A phenylalanine is the odd one out on this stretch of the target: it sits in a helix among arginines, glutamates and an aspartate, a greasy ring in a strongly charged neighborhood. The target is a GntR family transcriptional regulator from Micromonospora, one of a large family of bacterial proteins that bind DNA and control transcription. The binder is a nanobody, whose three variable loops (CDR1, CDR2 and CDR3) usually do most of the binding. Both chains are numbered sequentially from their first residue.

Target sequence: MPTPHYGQPRYRFIASDLRERIESGAIPPGSLLPTESALTAEYRTSRGTVRQAIAALRDDGLVATEHGRGTVAQMRSIDNPLPEGLEIETRQRTVAASTELARLFGVDVDTPLLERETIARRHEAVESVTRIYHLPTQVV

Starting nanobody: DVQLVESGGGLVQPGGSLRLSCAASESIFNVPYMAWYRQGPGEQRELVAVIFSDGIIDYADSVKGRFTISRDNAKNMVYLLMSNLRPEDTAVYYCNRGYHGPWGQGTQVTVSS

Predicted structure:
């Protein structure tokens, strides 16, 4: 019997699909995600796999856990924080590539990059900062 | 909003090969993933292969080692190269950026002697 060390867990697919449903509005911001049981049935997978997918979404700031209520898709806030005080703020801007980013992307320093910054706060304290960088026009 | 058109299906003998294509009406660069699904006669639609935006790929166990998913962002194309085809691979194949649709017409693959 082979050891189940595949190249990537199935939770990545479920997380990516839920991300698309949230970003497209199929799961509206501020609404509850389906329960873990419902997601397990829907994707025909284990509860552990569903929990991993939700954890990945939480790490990316797309969902938040509300104790006693479940998992909530992040809504566009009007400064109304989640019950646990978790707040997610996202912005996009163009930045000049630093020396390190230029090296990683294989471009010249000061090449324009698209930066998406997500900041998670709990009760005014910053818990995480995520910065994602892309070339503005990339062909692979 | 995004239209996806599948093509490249056909009739093939066991052990044969086909290359399916998925043409997108607009950029697929920023979608979280692109995937191929299939639905055999009287069966539920199942995930066959997925390519994520970061380039990581996953396959259903039934097709590992025989199918290869790829994409060309410049042409807004996703491909499924199918080799060593078996009768159980007979299905309508769909490309999608989501698990729940909407679904296109798909492209029929029939593997029979």

The phenylalanine is F13. On the helices around it lie R10, R12, S16, D17, R19, E20, R21 and E23, with E42 and Y43 nearby; H5, Q8 and R44 are in loops. A binder here has to deal with one hydrophobic ring and with charges of both signs. Every structure and every outcome described below is computed, and nothing has been measured in a laboratory.

The starting design has no predicted pose reliable enough to read, so the contacts of its residues cannot be stated. The first variant makes the substitution Y to I at position 99, in CDR3, exchanging an aromatic ring for a smaller, aliphatic side chain. It is predicted to be harmful, and the starting design stays the best so far. The variant has no reliable pose either; the loss of the aromatic ring is a possible reason, but no contact confirms it.

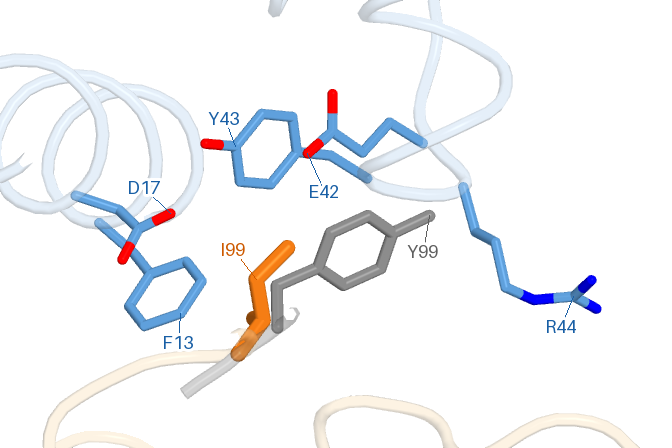
Y to I at binder position 99, with the old side chain in gray, the new one in orange and target residues F13, D17, E42, Y43 and R44 in blue. The close-ups each come from a single predicted structure, whose polar contacts are dashed; only those that persist from model to model count as bonds in the text.

The same tyrosine is next replaced by a small polar residue, Y to N at position 99. This variant also scores below the starting design, which is kept. Again there is no dependable pose. Isoleucine is greasy and asparagine polar, yet both lack a ring, so the two results together hint that position 99 favors an aromatic.

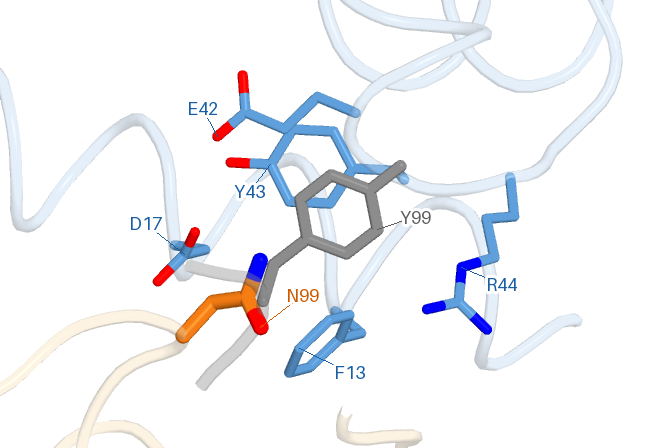
Y to N at binder position 99, with target residues F13, D17, E42, Y43 and R44.

Another variant carries two substitutions, Y to K at position 33 in CDR1 and F to G at position 52 in CDR2. Two aromatic rings leave, one for a positive charge and one for no side chain at all. The pair is inferior by the score and is not carried forward. Without a reliable pose before or after, and with both changes made at once, the harm cannot be assigned to either.

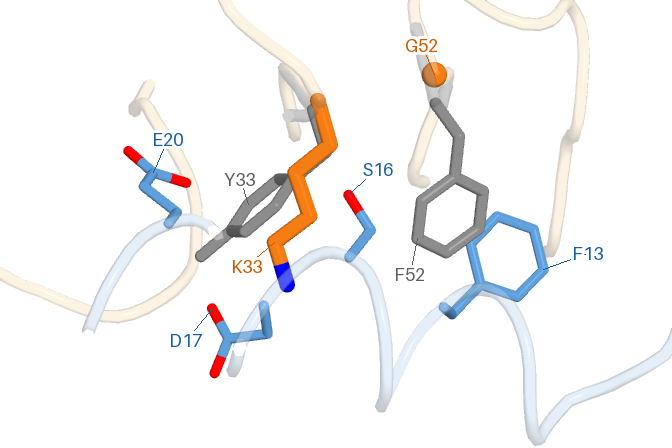
Y to K at position 33 and F to G at position 52 of the binder, near target residues F13, S16, D17 and E20.

The next variant also has two substitutions: P to I at position 32 in CDR1, and G to T at position 98 in CDR3. It is predicted to be helpful and becomes the best design so far. A readable pose now appears, in which I32 lies against S16, R19 and E20 of the target, while T98 only grazes D17 and E20. The larger hydrophobic surface of isoleucine may help, but the two changes came together and the gain belongs to the pair.

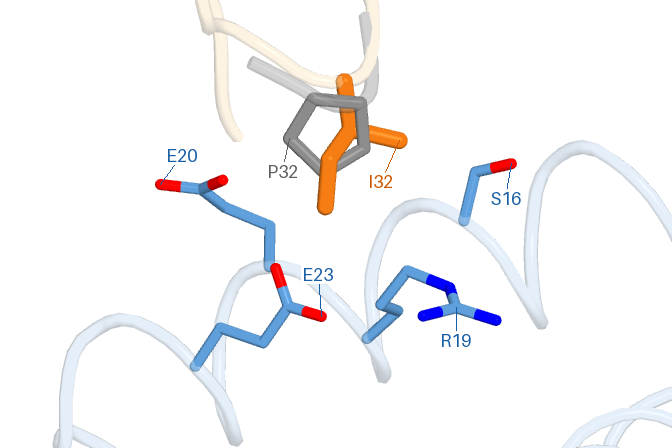
P to I at binder position 32, near target residues S16, R19, E20 and E23.

With a pose in hand, contacts can be compared. Y33 rests against F13, S16 and D17 and hydrogen-bonds to D17. The substitution Y to R at position 33 puts a positive charge close to that aspartate, where a salt bridge might be imagined. By the score the variant is far inferior, and Y33 stays. Its pose is too uncertain to read, but the result suggests that a charge opposite D17 does not make up for the lost aromatic ring.

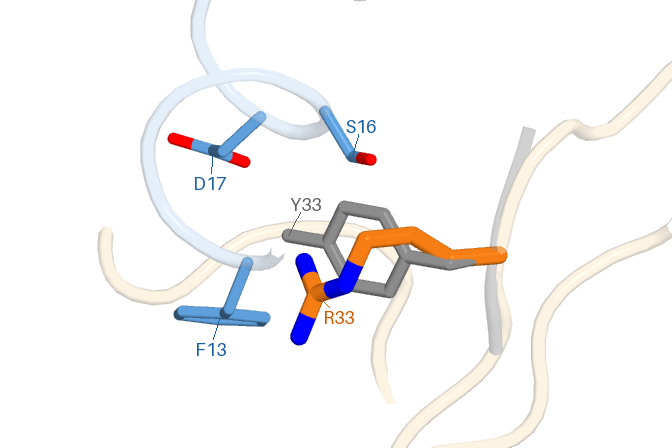
Y to R at binder position 33, near target residues F13, S16 and D17.

In CDR2, D58 makes no lasting contact with the target in the current pose. The substitution D to L at position 58 trades its negative charge for a hydrophobic side chain. The variant scores far below the best design so far and is set aside. It has no trustworthy pose, and since D58 was touching nothing steadily, the contacts do not explain so large a loss.

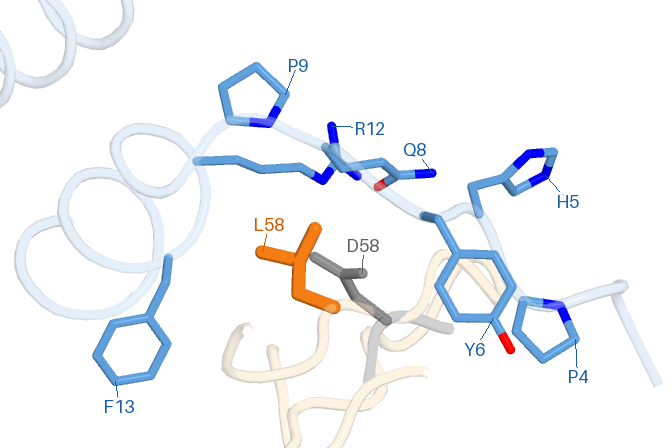
D to L at binder position 58, near target residues P4, H5, Y6, Q8, P9, R12 and F13.

D54, also in CDR2, forms a salt bridge with R12 of the target. D to N at position 54 keeps nearly the same size and shape but removes the charge. The change is predicted to be harmful, and D54 is retained. No confident pose is available for the variant; the likely reason is that a neutral asparagine cannot form the salt bridge.

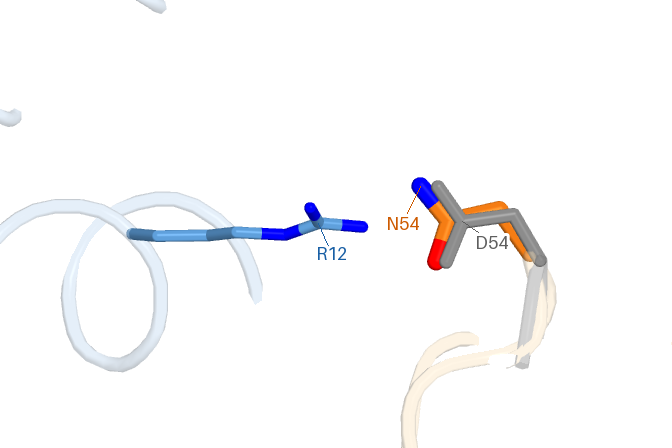
D to N at binder position 54, near target residue R12.

Position 99 comes up again, now with a known role: Y99 packs against F13 and Y43, and its backbone hydrogen-bonds to D17. The substitution is Y to W, one aromatic for a larger one. This variant is superior by the score and becomes the best design so far. The binder settles into a somewhat different pose, where W99 lies against P9, F13, Y43 and R44, keeps the backbone bond to D17, and adds a side-chain hydrogen bond to the backbone of E42. The broader ring system probably covers more of this patch.

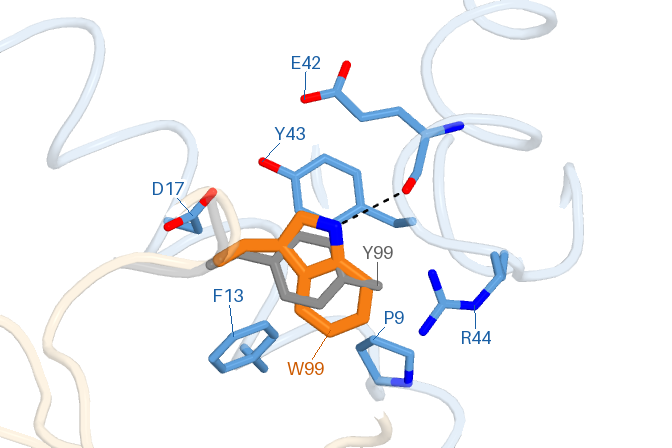
Y to W at binder position 99, near target residues P9, F13, D17, E42, Y43 and R44.

F52 in CDR2 packs against R12, F13 and S16. The substitution F to P at position 52 replaces its ring with a compact, rigid residue. The outcome is a large predicted loss, so F52 remains. The variant's pose cannot be read with confidence; losing the aromatic surface that faced F13 is the simplest explanation.

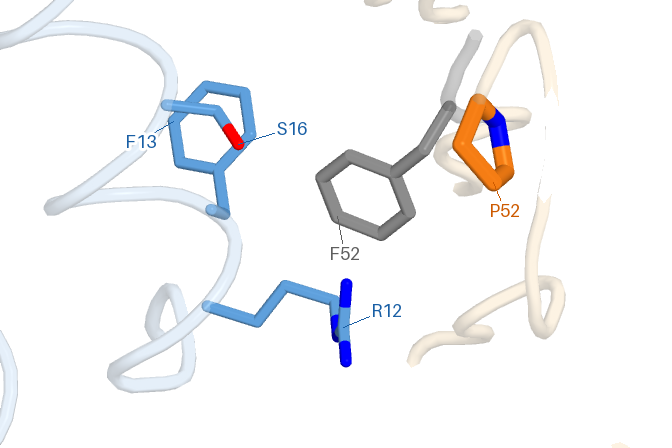
F to P at binder position 52, near target residues R12, F13 and S16.

In the new pose D58 has found a partner, packing on R10 and forming a salt bridge with it. D to N at position 58 again removes a charge while nearly preserving shape. The variant scores below the best design so far and is not kept. N58 makes only slight contact with R10 and R12, which fits the loss of an attraction between opposite charges.

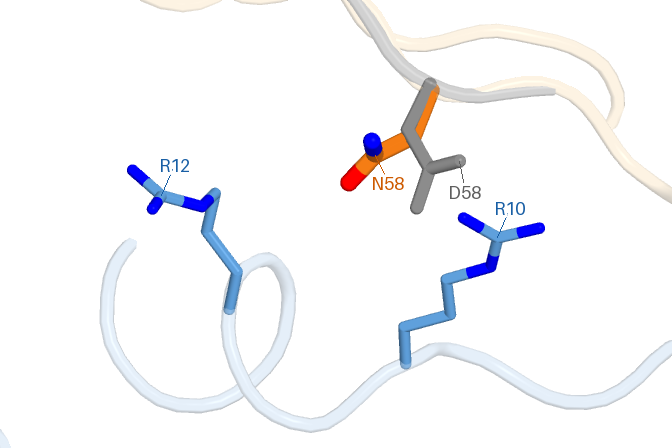
D to N at binder position 58, near target residues R10 and R12.

T98, which arrived together with I32, does little more than brush D17. T to W at position 98 places a large aromatic there, beside W99. It is predicted to be harmful, and T98 stays. The tryptophan does gain contacts, with E20, R21, S24 and A26, but the whole pose moves. Perhaps the bulky side chain disturbs an arrangement that suited the rest of the binder better.

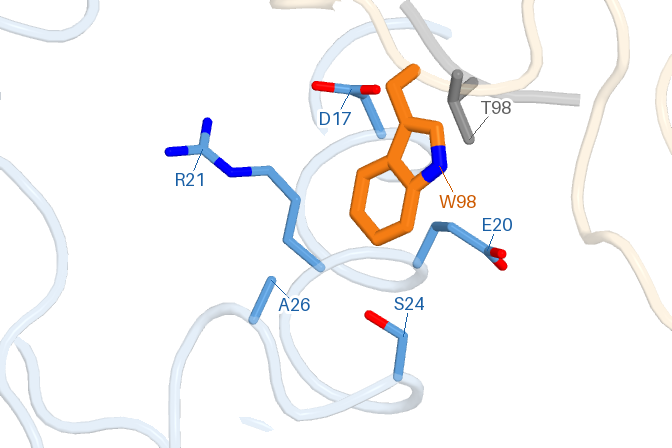
T to W at binder position 98, near target residues D17, E20, R21, S24 and A26.

Y33 still packs on F13, S16 and D17 and still hydrogen-bonds to D17. Y to M at position 33 offers a flexible hydrophobic side chain with no hydroxyl group. By the score it is inferior, so the tyrosine is kept. M33 touches the same three target residues but has lost the hydrogen bond, a probable part of the cost. Nearby, I32 also loses its packing on S16 and E20, and F52 its packing on S16.

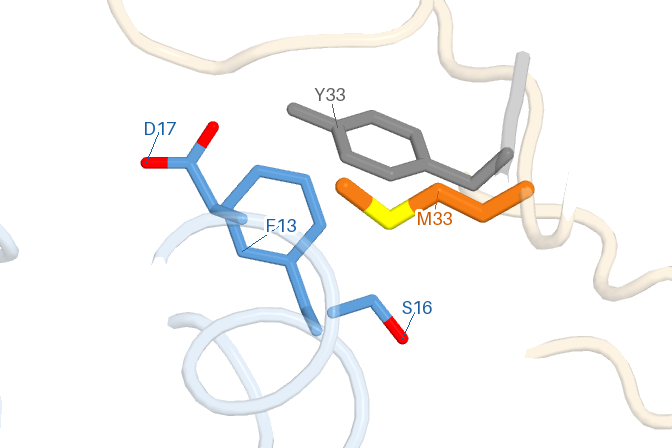
Y to M at binder position 33, near target residues F13, S16 and D17.

A double variant follows: D to A at position 54, where the aspartate pairs with R12, and W to Y at position 99, where the tryptophan holds P9, F13, Y43 and R44 and bonds to D17 and E42. It scores below the best design so far, and neither substitution is adopted. A54 makes no lasting contact; Y99 keeps F13, Y43 and the backbone bond to D17, but not the rest, and the pose shifts. The losses fit both sites, though the pair does not show how much each contributes.

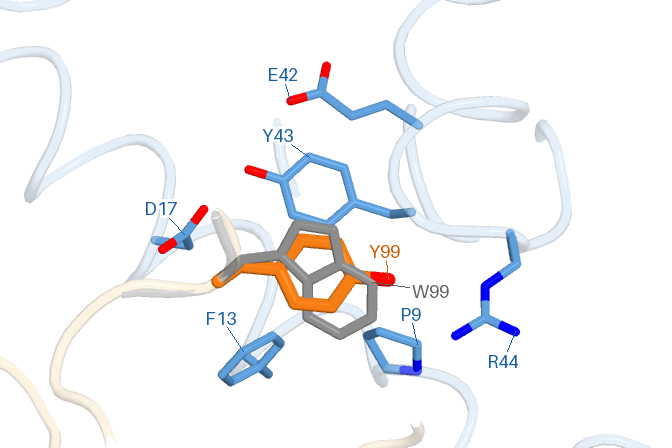
W to Y at binder position 99, near target residues P9, F13, D17, E42, Y43 and R44.

At position 52, where F52 packs on R12, F13 and S16, the substitution F to E brings in a negative charge that could in principle attract R12. The predicted effect is strongly harmful, and F52 is retained. There is no reliable pose to inspect. A charged side chain is poorly suited to cover F13, which may outweigh any attraction to the arginine.

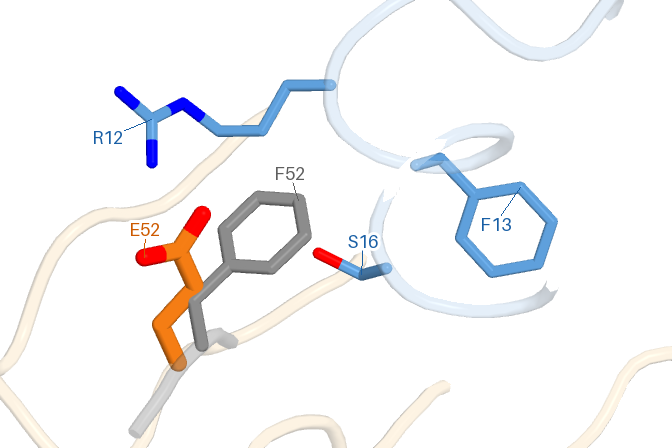
F to E at binder position 52, near target residues R12, F13 and S16.

F to Q at the same position tests a polar side chain without the charge. This variant, too, falls far below the best design so far, which is unchanged. Its pose is again unreadable. Since glutamine and glutamate both fail by a wide margin in the prediction, charge alone is not the likely problem; the missing ring is.

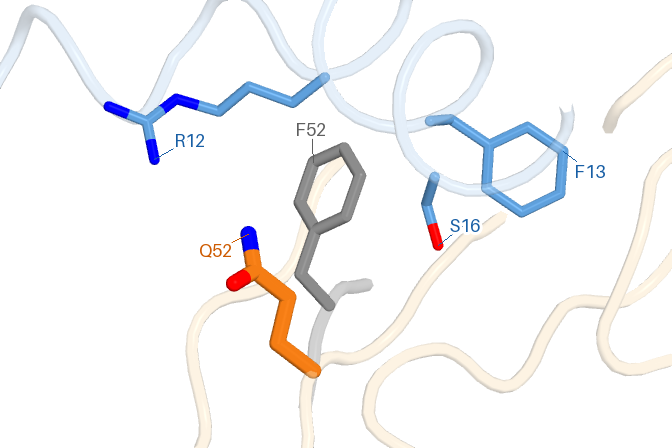
F to Q at binder position 52, near target residues R12, F13 and S16.

V50, in CDR2, packs on F13. The substitution V to I at position 50 makes a slightly larger hydrophobic side chain of the same kind. It is inferior by the score, and V50 stays. I50 still packs on F13, so the listed contacts do not explain the loss.

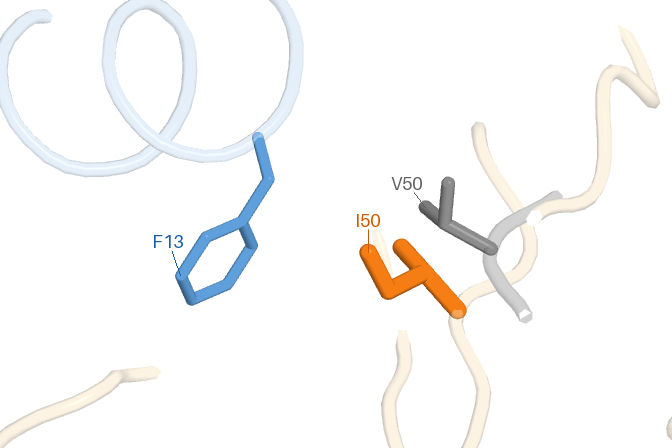
V to I at binder position 50, near target residue F13.

Position 52 is changed once more, F to Y, which keeps the ring that packs on R12, F13 and S16 and adds a hydroxyl group. The variant scores above the best design so far and replaces it. Y52 holds all three packing contacts and gains a side-chain hydrogen bond to the backbone of F13, a plausible source of the improvement.

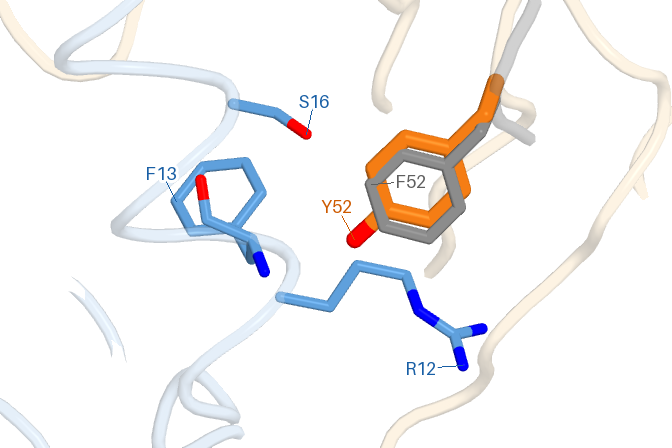
F to Y at binder position 52, near target residues R12, F13 and S16.

Y59, at the far end of CDR2, makes no steady contact with the target. Y to Q at position 59 swaps an aromatic for a smaller polar side chain. It is predicted to be helpful and is carried forward as the new best. Q59 only skims H5, and the pose shifts, so its direct contacts account for little of the gain.

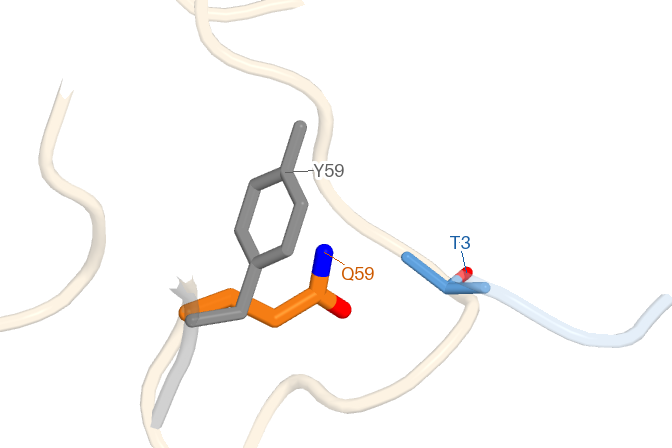
Y to Q at binder position 59, near target residue T3.

That variant is the best design overall. It carries P32I, F52Y, Y59Q, G98T and W at position 99, and it scores far above the starting design. Its predicted interface is held with only moderate confidence.

Final nanobody: DVQLVESGGGLVQPGGSLRLSCAASESIFNVIYMAWYRQGPGEQRELVAVIYSDGIIDQADSVKGRFTISRDNAKNMVYLLMSNLRPEDTAVYYCNRTWHGPWGQGTQVTVSS

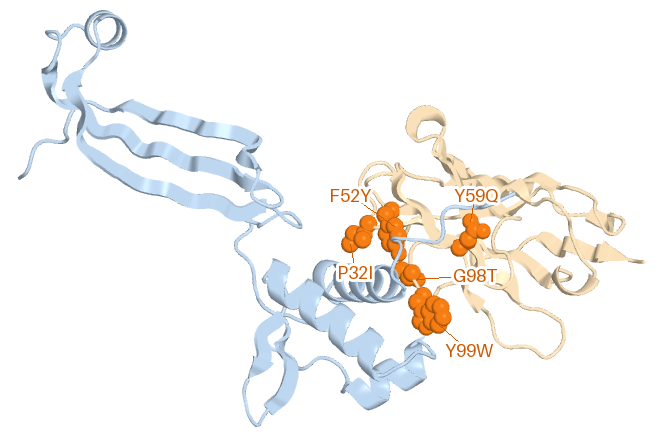
The whole final complex, with the target in pale blue, the binder in pale orange and the side chains that differ from the start as orange spheres.

What the predictions favor for this target is an aromatic cluster around F13, framed by well-placed charges. Position 52 needs an aromatic, and tyrosine is preferred to phenylalanine; proline, glutamate and glutamine are all strongly disfavored. Position 99 also needs a ring, with tryptophan above tyrosine. At position 33 tyrosine does best, since it both packs and hydrogen-bonds to D17; arginine and methionine each fall short, and lysine was seen only alongside another change. Valine suits position 50.

The charges matter too. An aspartate at position 54 pairs with R12, and losing that charge is predicted to cost affinity. An aspartate is also favored at position 58, though its partner varies with the pose: R10 in one, and packing on Q8 in the final one. In the final model R97 forms a salt bridge with E20 and H100 hydrogen-bonds to E42, but neither was varied. Isoleucine at position 32 and threonine at position 98 came in together, so their separate merits are open, although tryptophan at 98 is disfavored. The things to avoid are polar or small replacements for the rings facing F13, neutral replacements for the two aspartates, and the assumption that an opposite charge or extra contacts will by themselves improve a design.